# Designing a minibinder against a DUF1735 domain-containing protein

The target is a DUF1735 domain-containing protein from a Flavobacteriales bacterium.

Target sequence: MLKNSFYFLIFILLLGCKKDDENLFSISIESTSPTSLIEFSENIMVRINYEHPDGYVGFYNPDYLSLEVKDSRLENADYYHLIPINPPNQNLSTSGNILIEIDAPFVLGNGLTETLTYSIRIQDREMKWSNAISTPSIVVTKQ

Starting binder: EEEEELSEEERARLAPYPGVRAYRYINAMGQRRLRVRWGAYSYSVSSFLAALRLLAFLEERRAQ

Predicted starting complex, target first:
């Protein structure tokens, strides 16, 4: 009895040590295109993958801005409405894809080219932010 | 794409940019965007304020 309980406690502790999903709302970048462009010529398309414990991402009300995009050249992020994502079944962990269209960057300074990244976070319906992710370097050239 | 006209207030704010036309639309991903057409060029931006920033910047570059 006590010997079996000891092995059960050790097994529970080992399972606890394998909990890597403390960050249950997570995103990653699948693709970014283009990564080199002439300013104003085309918007940046970022495809991200998300995982969410109950699958609900974004808000129906467009006044709630659940998409954060930060240009590395700027001090402040920009915020946008994210089209809500509803899971097929409530309160089930789900994963999926979001395609984000970011306005075409342009050269902010006086040089011919600039290099930037976008930092991206998204927000769930309970106002919890995902981890931050960064695009690859994007080179924009003055037209 | 299905077009939505700007408000009268928004159209008045475009008056400094002669020949500009702009309207809202929904892109293929379901995002609400704004199309700005000026001469032969067409731009897609995320908001009306982004459209104003774009137009001001384009004017500044032409003055250089």
């Amino acid at each position: 009895m006590l010997k079996n309980s000891f092995y059960f406690l050790i097994f529970i502790l080992l399972l606890g040590c394998k909990k890597d999903d403390e960050n249950l709302f997570s995103i990653s970048i699948e693709s970014t295109s283009p990564t080199s462009l002439i300013e104003f010529s085309e918007n940046i398309m970022v495809r991200i993958n998300y995982e969410h414990p109950d699958g609900y991402v974004g808000f129906y009300n467009p006044d709630y801005l659940s998409l954060e995009v930060k240009d590395s050249r700027l001090e402040n992020a920009d915020y946008y409405h994210l089209i809500p994502i509803n899971p097929p079944n409530q309160n089930l962990s789900t994963s999926g894809n979001i395609l984000i269209e970011i306005d075409a960057p342009f050269v902010l300074g006086n040089g011919l080219t600039e290099t930037l990244t976008y930092s991206i976070r998204i927000q769930d319906r309970e106002m919890k932010w995902s981890n931050a992710i960064s695009t690859p370097s994007i080179v924009v050239t003055k037209q | 794409e299905e077009e939505e006209e700007l408000s009268e207030e928004e159209r008045a704010r475009l008056a400094p940019y002669p020949g500009v036309r702009a309207y809202r639309y929904i892109n293929a991903m379901g995002q609400r965007r704004l199309r700005v057409r000026w001469g032969a060029y067409s731009y897609s931006v995320s908001s009306f304020l982004a459209a104003l920033r774009l137009l001001a910047f384009l004017e500044e570059r032409r003055a250089q």

All structures and binding effects here are computed predictions, not measurements.

## 1. M29V+Q31H

Q: Before I order M29V+Q31H, is it predicted to hurt binding relative to the template, our best design so far?

A: Yes, predicted binding suffers. In the template, binder loop residue M29 rests against target M45 and L99, while Q31, on strand 2, hydrogen-bonds to the backbone of target E101. The candidate cannot be placed reliably, so neither mutation can be singled out. Both are dropped.

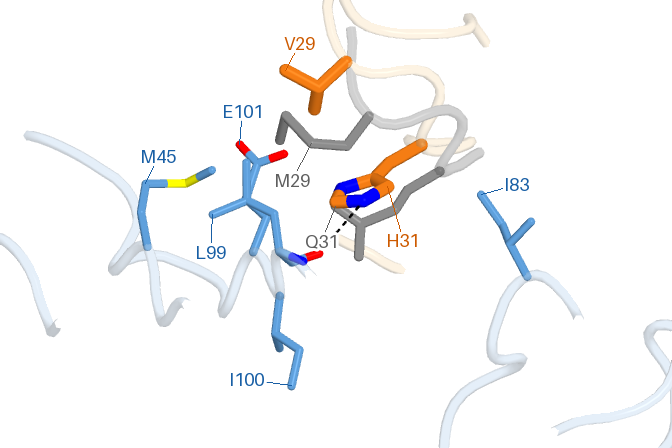
M29V+Q31H near target M45, L99 and E101, with old side chains gray, new ones orange and target residues blue. In every panel, a dashed line is a polar contact in that particular model; the text follows the consensus of the predictions, so the two can differ.

## 2. A56R

Q: Is A56R worth synthesizing if I want tighter binding?

A: Probably not; predicted binding looks unchanged. Neither alanine nor arginine at this helix 2 position keeps contact with the target, so the added charge has no evident partner. The template stays.

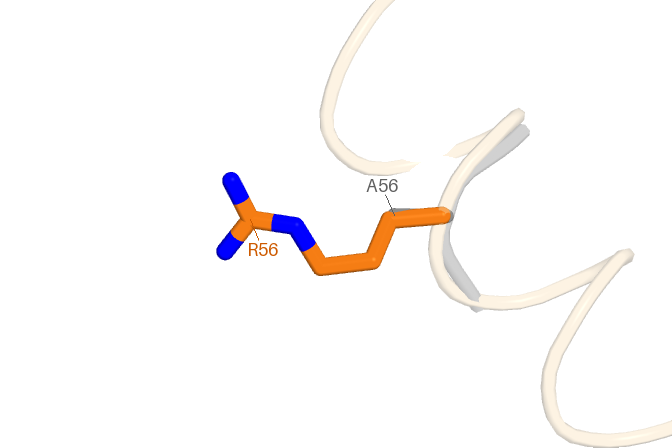
A56R, with no target residue close enough to draw.

## 3. Q31Y+A50K

Q: Does Q31Y+A50K weaken the modelled interaction?

A: No, it is predicted to tighten greatly. Binder position 31 trades its hydrogen bond to the target E101 backbone for one to the I83 backbone, and the tyrosine lies against hydrophobic target L82 and I83. On binder helix 2, A50 only grazes target D103, whereas K50 reaches target D78 to form a salt bridge. Either change could help, and this candidate cannot divide the credit. It becomes the template.

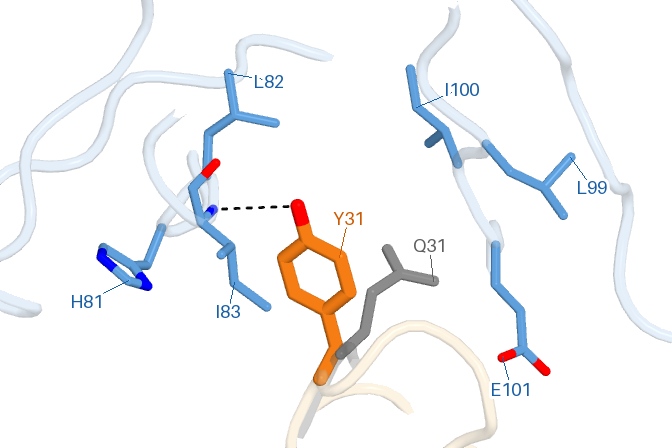
Q31Y among target L82, I83 and E101.

## 4. M29L

Q: Should M29L bind less or more avidly than the template?

A: Less avidly, by prediction. The binder's methionine touches target M45 and L99, but leucine keeps only L99. The shorter, branched side chain probably cannot span this hydrophobic patch. M29 stays.

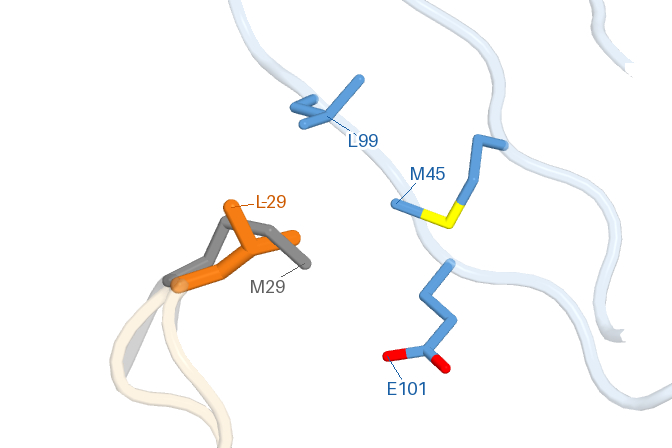
M29L beside target M45 and L99.

## 5. W38Y

Q: Before W38Y goes on the order sheet, is it expected to hurt binding?

A: No, it is predicted to be essentially neutral. Neither aromatic residue at this spot on binder strand 2 engages the target consistently. The template keeps W38.

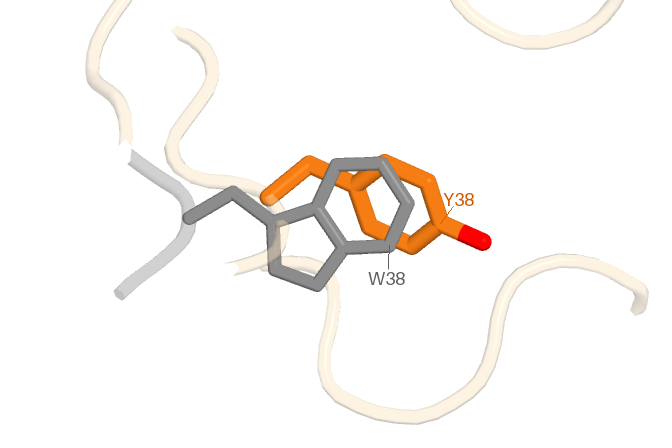
W38Y, with no target residue near enough to show.

## 6. Y41K

Q: If tighter binding is my goal, is Y41K worth making?

A: Yes, likely so: predicted binding improves. Y41, on binder strand 3, has no lasting target contact, and lysine merely brushes target Q143. Positive charge may suit this acidic target surface, but the contacts do not explain the gain. Y41K joins the template.

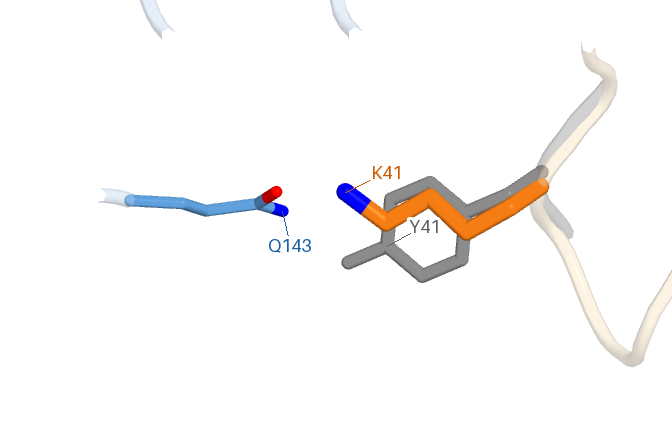
Y41K near target Q143.

## 7. K50I+F57Y

Q: Is K50I+F57Y predicted to weaken the interaction?

A: Yes, severely. Isoleucine cannot keep the salt bridge from binder K50 to target D78 and only skims target D103. On binder helix 2, F57 contacts target F40 and F106; tyrosine keeps F40 but leaves F106 to touch and hydrogen-bond with target E39.

Elsewhere, binder R33 loses its hydrogen bond to the target E101 backbone, and binder Y43 and V45 come away from target F40 and D103, respectively. Either mutation could be responsible, and neither is kept.

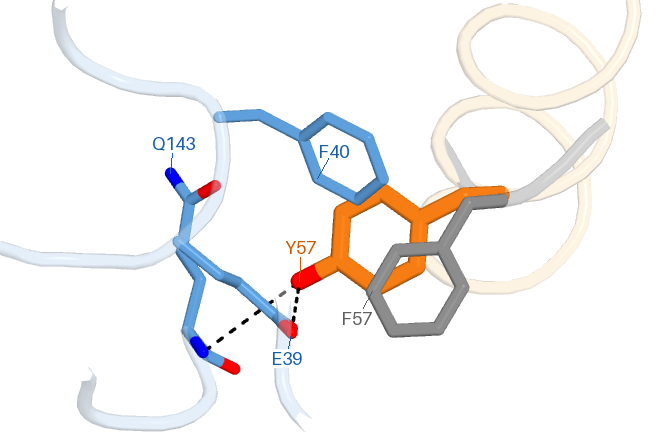
F57Y near target E39 and F40, with the old binder overlaid on the new pose.

## 8. R33L

Q: Would R33L bind less or more avidly than the template?

A: Far less avidly, the prediction says. R33, on binder strand 2, lies along target E101, hydrogen-bonds to its backbone and forms salt bridges with target E101 and D103. Leucine offers neither charge nor a side-chain hydrogen-bond donor, which plausibly explains why no dependable bound arrangement emerges. R33 stays.

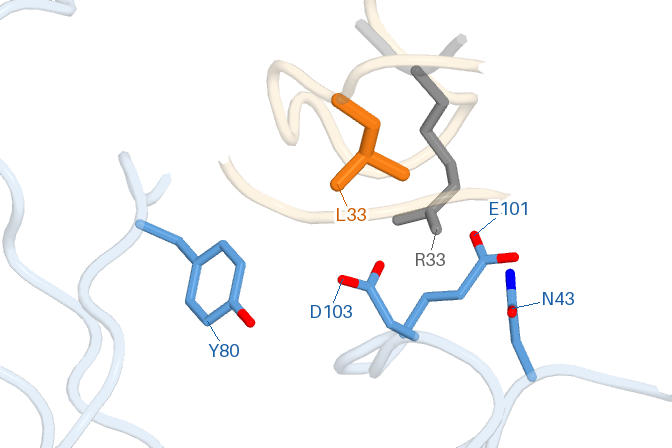
R33L near target E101 and D103.

## 9. Y31T

Q: Before I order Y31T, does the prediction say it hurts binding?

A: Yes, predicted binding suffers. Threonine at binder position 31 scarcely reaches target I83, giving up tyrosine's packing against target L82 and I83 and its hydrogen bond to the I83 backbone. It appears too short for this site. The template keeps Y31.

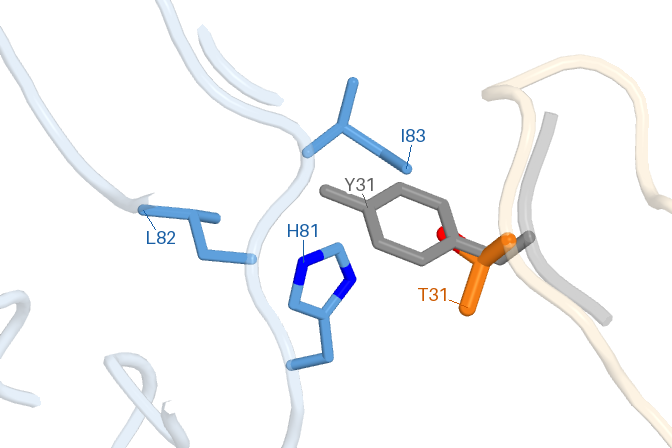
Y31T beside target L82 and I83.

## 10. R33H

Q: Is R33H worth synthesizing for tighter binding?

A: No, it is predicted to bind much worse. Histidine, shorter and mostly uncharged, still touches target E101 but loses arginine's salt bridges and its hydrogen bond to the target backbone. Binder S44 also loses its backbone hydrogen bond to target N43, and binder V45 leaves target D103.

New contacts from binder M29 to target E101, and from binder K50 and R53 to target D78, evidently do not compensate. The template stays.

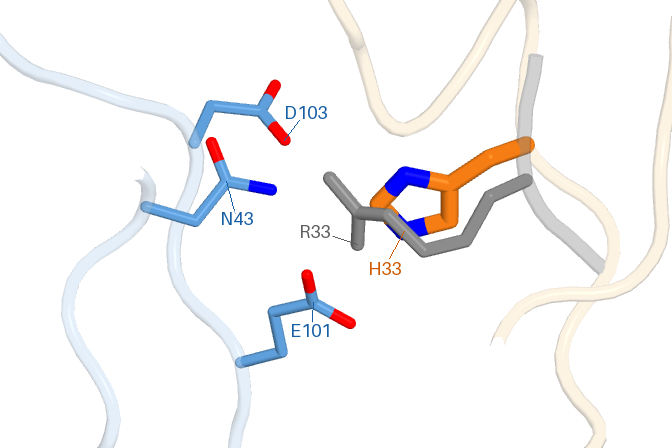
R33H near target N43, E101 and D103.

## 11. R33T

Q: Does R33T weaken the computed interaction?

A: Yes, predicted binding falls sharply, and the binder's placement becomes uncertain. Threonine can hydrogen-bond, but it lacks the length and charge with which binder R33 engages target E101 and D103. Polarity alone seems insufficient, so R33 is retained.

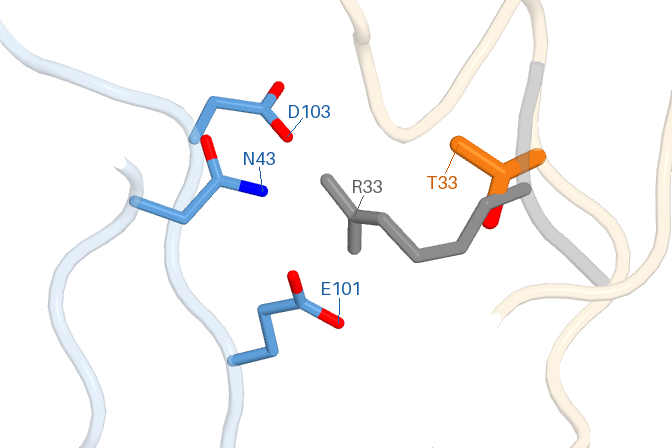
R33T near target E101 and D103.

## 12. F57A

Q: Is F57A expected to bind less or more avidly than the template?

A: More avidly, in the prediction. Despite losing the ring, binder position 57 still contacts target F40 and F106. A methyl group may let helix 2 sit more comfortably against these bulky aromatics, though the unchanged partners leave that an inference. F57A enters the template.

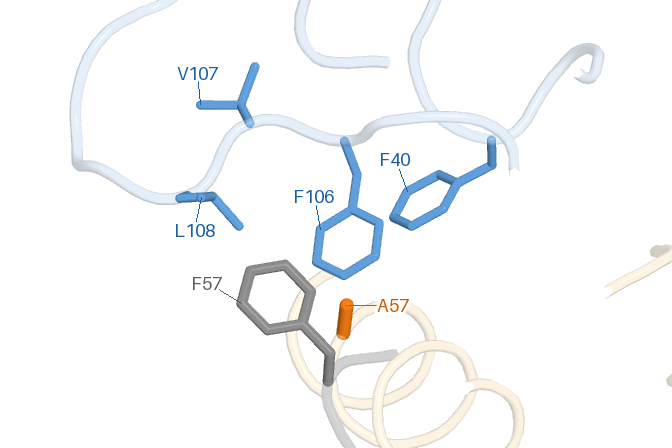
F57A against target F40 and F106.

## 13. Y31P+R33E

Q: Before I put Y31P+R33E on the order sheet, is it expected to hurt binding?

A: Yes, predicted binding suffers badly. Both binder positions lose their hold on the target. Proline tends to disrupt strands, and glutamate would bring negative charge toward target E101 and D103; either could do harm.

The binder shifts, breaking its N27, M29 and S44 contacts with target E101, L99 and N43, respectively. Binder K50 now pairs with target D103 and binder R53 meets target L74, without rescuing the candidate. Both mutations are discarded.

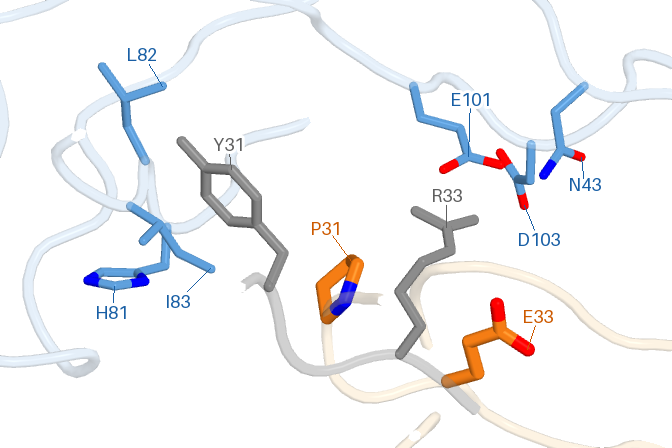
Y31P+R33E near target L82, I83, E101 and D103.

## 14. K50N+L58M

Q: Is K50N+L58M worth making if I want a tighter binder?

A: Probably not; computed binding is about the same. Binder N50 gives up lysine's salt bridge to target D78 but hydrogen-bonds to target Y80 and D103, while binder R53 takes over at D78. On binder helix 2, methionine at 58 touches target F40 just as leucine does.

Binder N27 and R33 lose their hydrogen bonds to target E101, so gains and losses may cancel. The template stays.

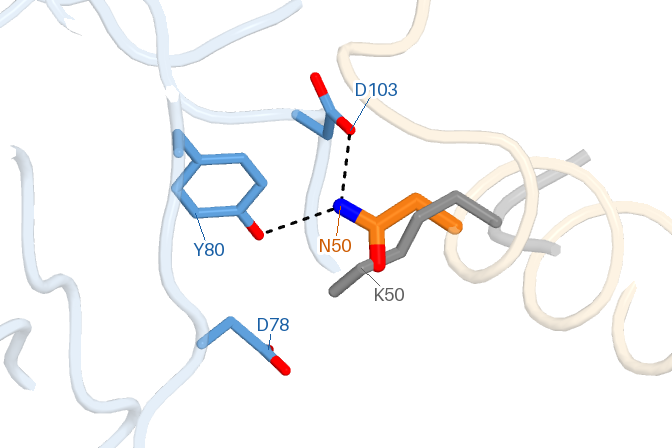
K50N among target D78, Y80 and D103.

## 15. Y31H+K50Q

Q: Is the interaction predicted to weaken with Y31H+K50Q?

A: Yes, it is. Binder H31 keeps contact with target I83 but loses target L82 and the hydrogen bond to the I83 backbone. Binder Q50 makes a hydrogen bond to target D78 in place of the salt bridge, and binder R53 again pairs with D78. That compensation makes position 31 the likelier cause, though the mutations are not separated. Neither is carried forward.

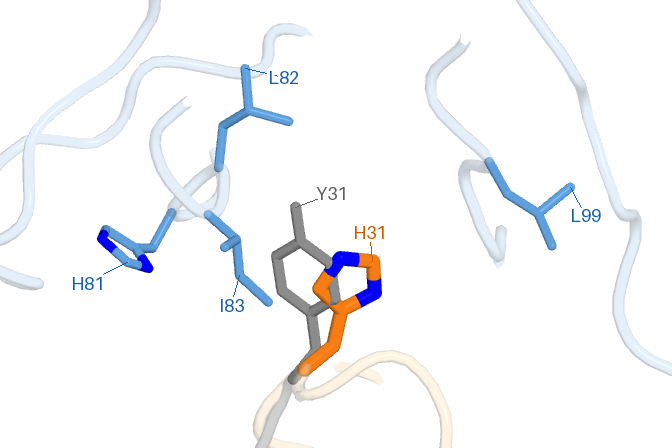
Y31H beside target L82 and I83.

## 16. Y31F+R61D

Q: Should Y31F+R61D bind less or more avidly than the template?

A: Less avidly, as modelled. Without the hydroxyl, binder F31 touches target L82 but loses the packing and hydrogen bond with target I83. R61, on binder helix 2, forms a salt bridge with target E39, leans on target F40 and hydrogen-bonds to the target V107 backbone.

Aspartate replaces these with a salt bridge to target K142 and a hydrogen bond to target Q143, while sitting near the like charge of E39. Either mutation may contribute, and the template stays.

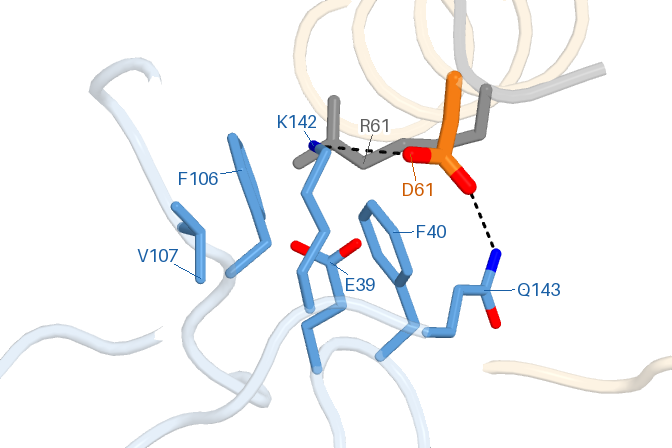
R61D among target E39, F40, V107, K142 and Q143.

## 17. A57S

Q: Before I order A57S, is it predicted to hurt binding?

A: No, it comes out essentially neutral. Serine at binder position 57 touches target F40 and F106 as alanine does, suggesting that small size matters more here than polarity. The template keeps A57.

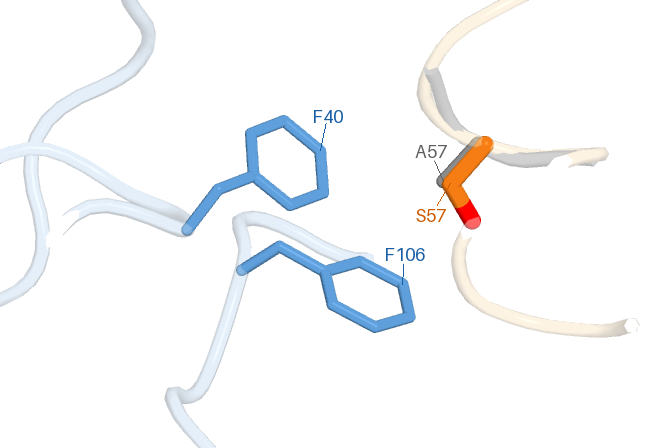
A57S against target F40 and F106.

## 18. A57Y

Q: Is A57Y worth synthesizing for tighter binding?

A: No, it is predicted to bind worse. Tyrosine still meets target F40 and F106, but binder R61 loses its contact with F40. The ring probably crowds this spot, consistent with alanine also outperforming phenylalanine. A57 stays.

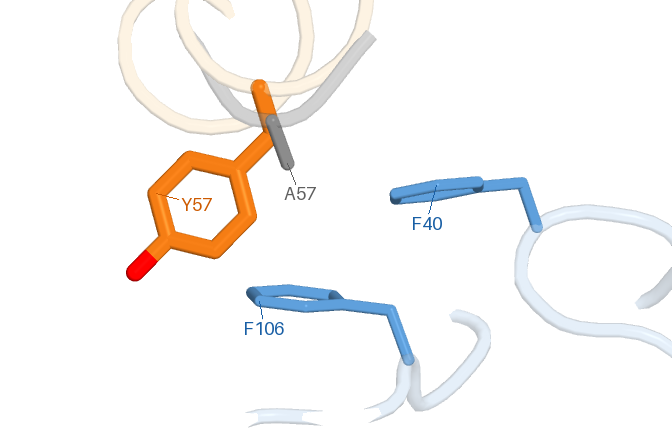
A57Y against target F40 and F106.

## What this target wants from a binder

The best design carries Q31Y+Y41K+A50K+F57A. It is predicted to bind far better than the starting binder, with a confidently modelled interface.

Final binder: EEEEELSEEERARLAPYPGVRAYRYINAMGYRRLRVRWGAKSYSVSSFLKALRLLAALEERRAQ

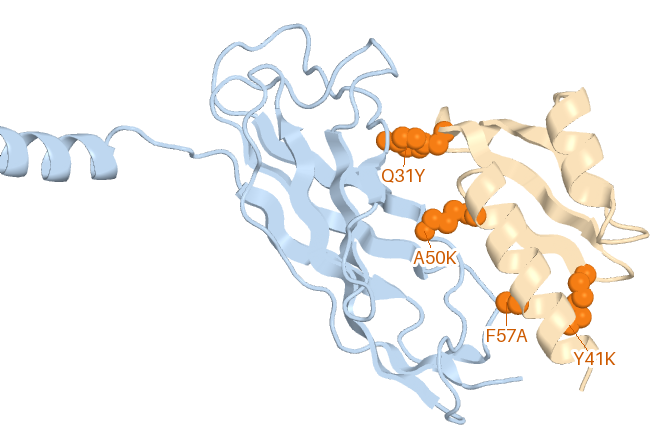
The final complex, with the target pale blue, the binder pale orange and side chains that differ from the start as orange spheres.

The predictions most strongly favor arginine at binder position 33, whose reach and charge suit target E101 and D103. They also favor tyrosine at 31, for packing against target L82 and I83 and hydrogen bonding to the backbone, and methionine at 29, to span target M45 and L99.

On binder helix 2, they favor a small residue at 57 against target F40 and F106, with hydrophobic L54 and L58 also covering F40. Binder K50 and R61 complement target D78 and E39, although neither is tested alone and a candidate with N50 fares about as well. Binder K41 is favored for reasons the contacts leave unclear. Binder N27 and the Y43 to S46 stretch complete the interface but are never varied.

The predictions argue against replacing binder R33, shortening the side chains at 29 or 31, or putting an aromatic ring at 57. The mutations tried away from the interface, at binder positions 38 and 56, bring no predicted gain.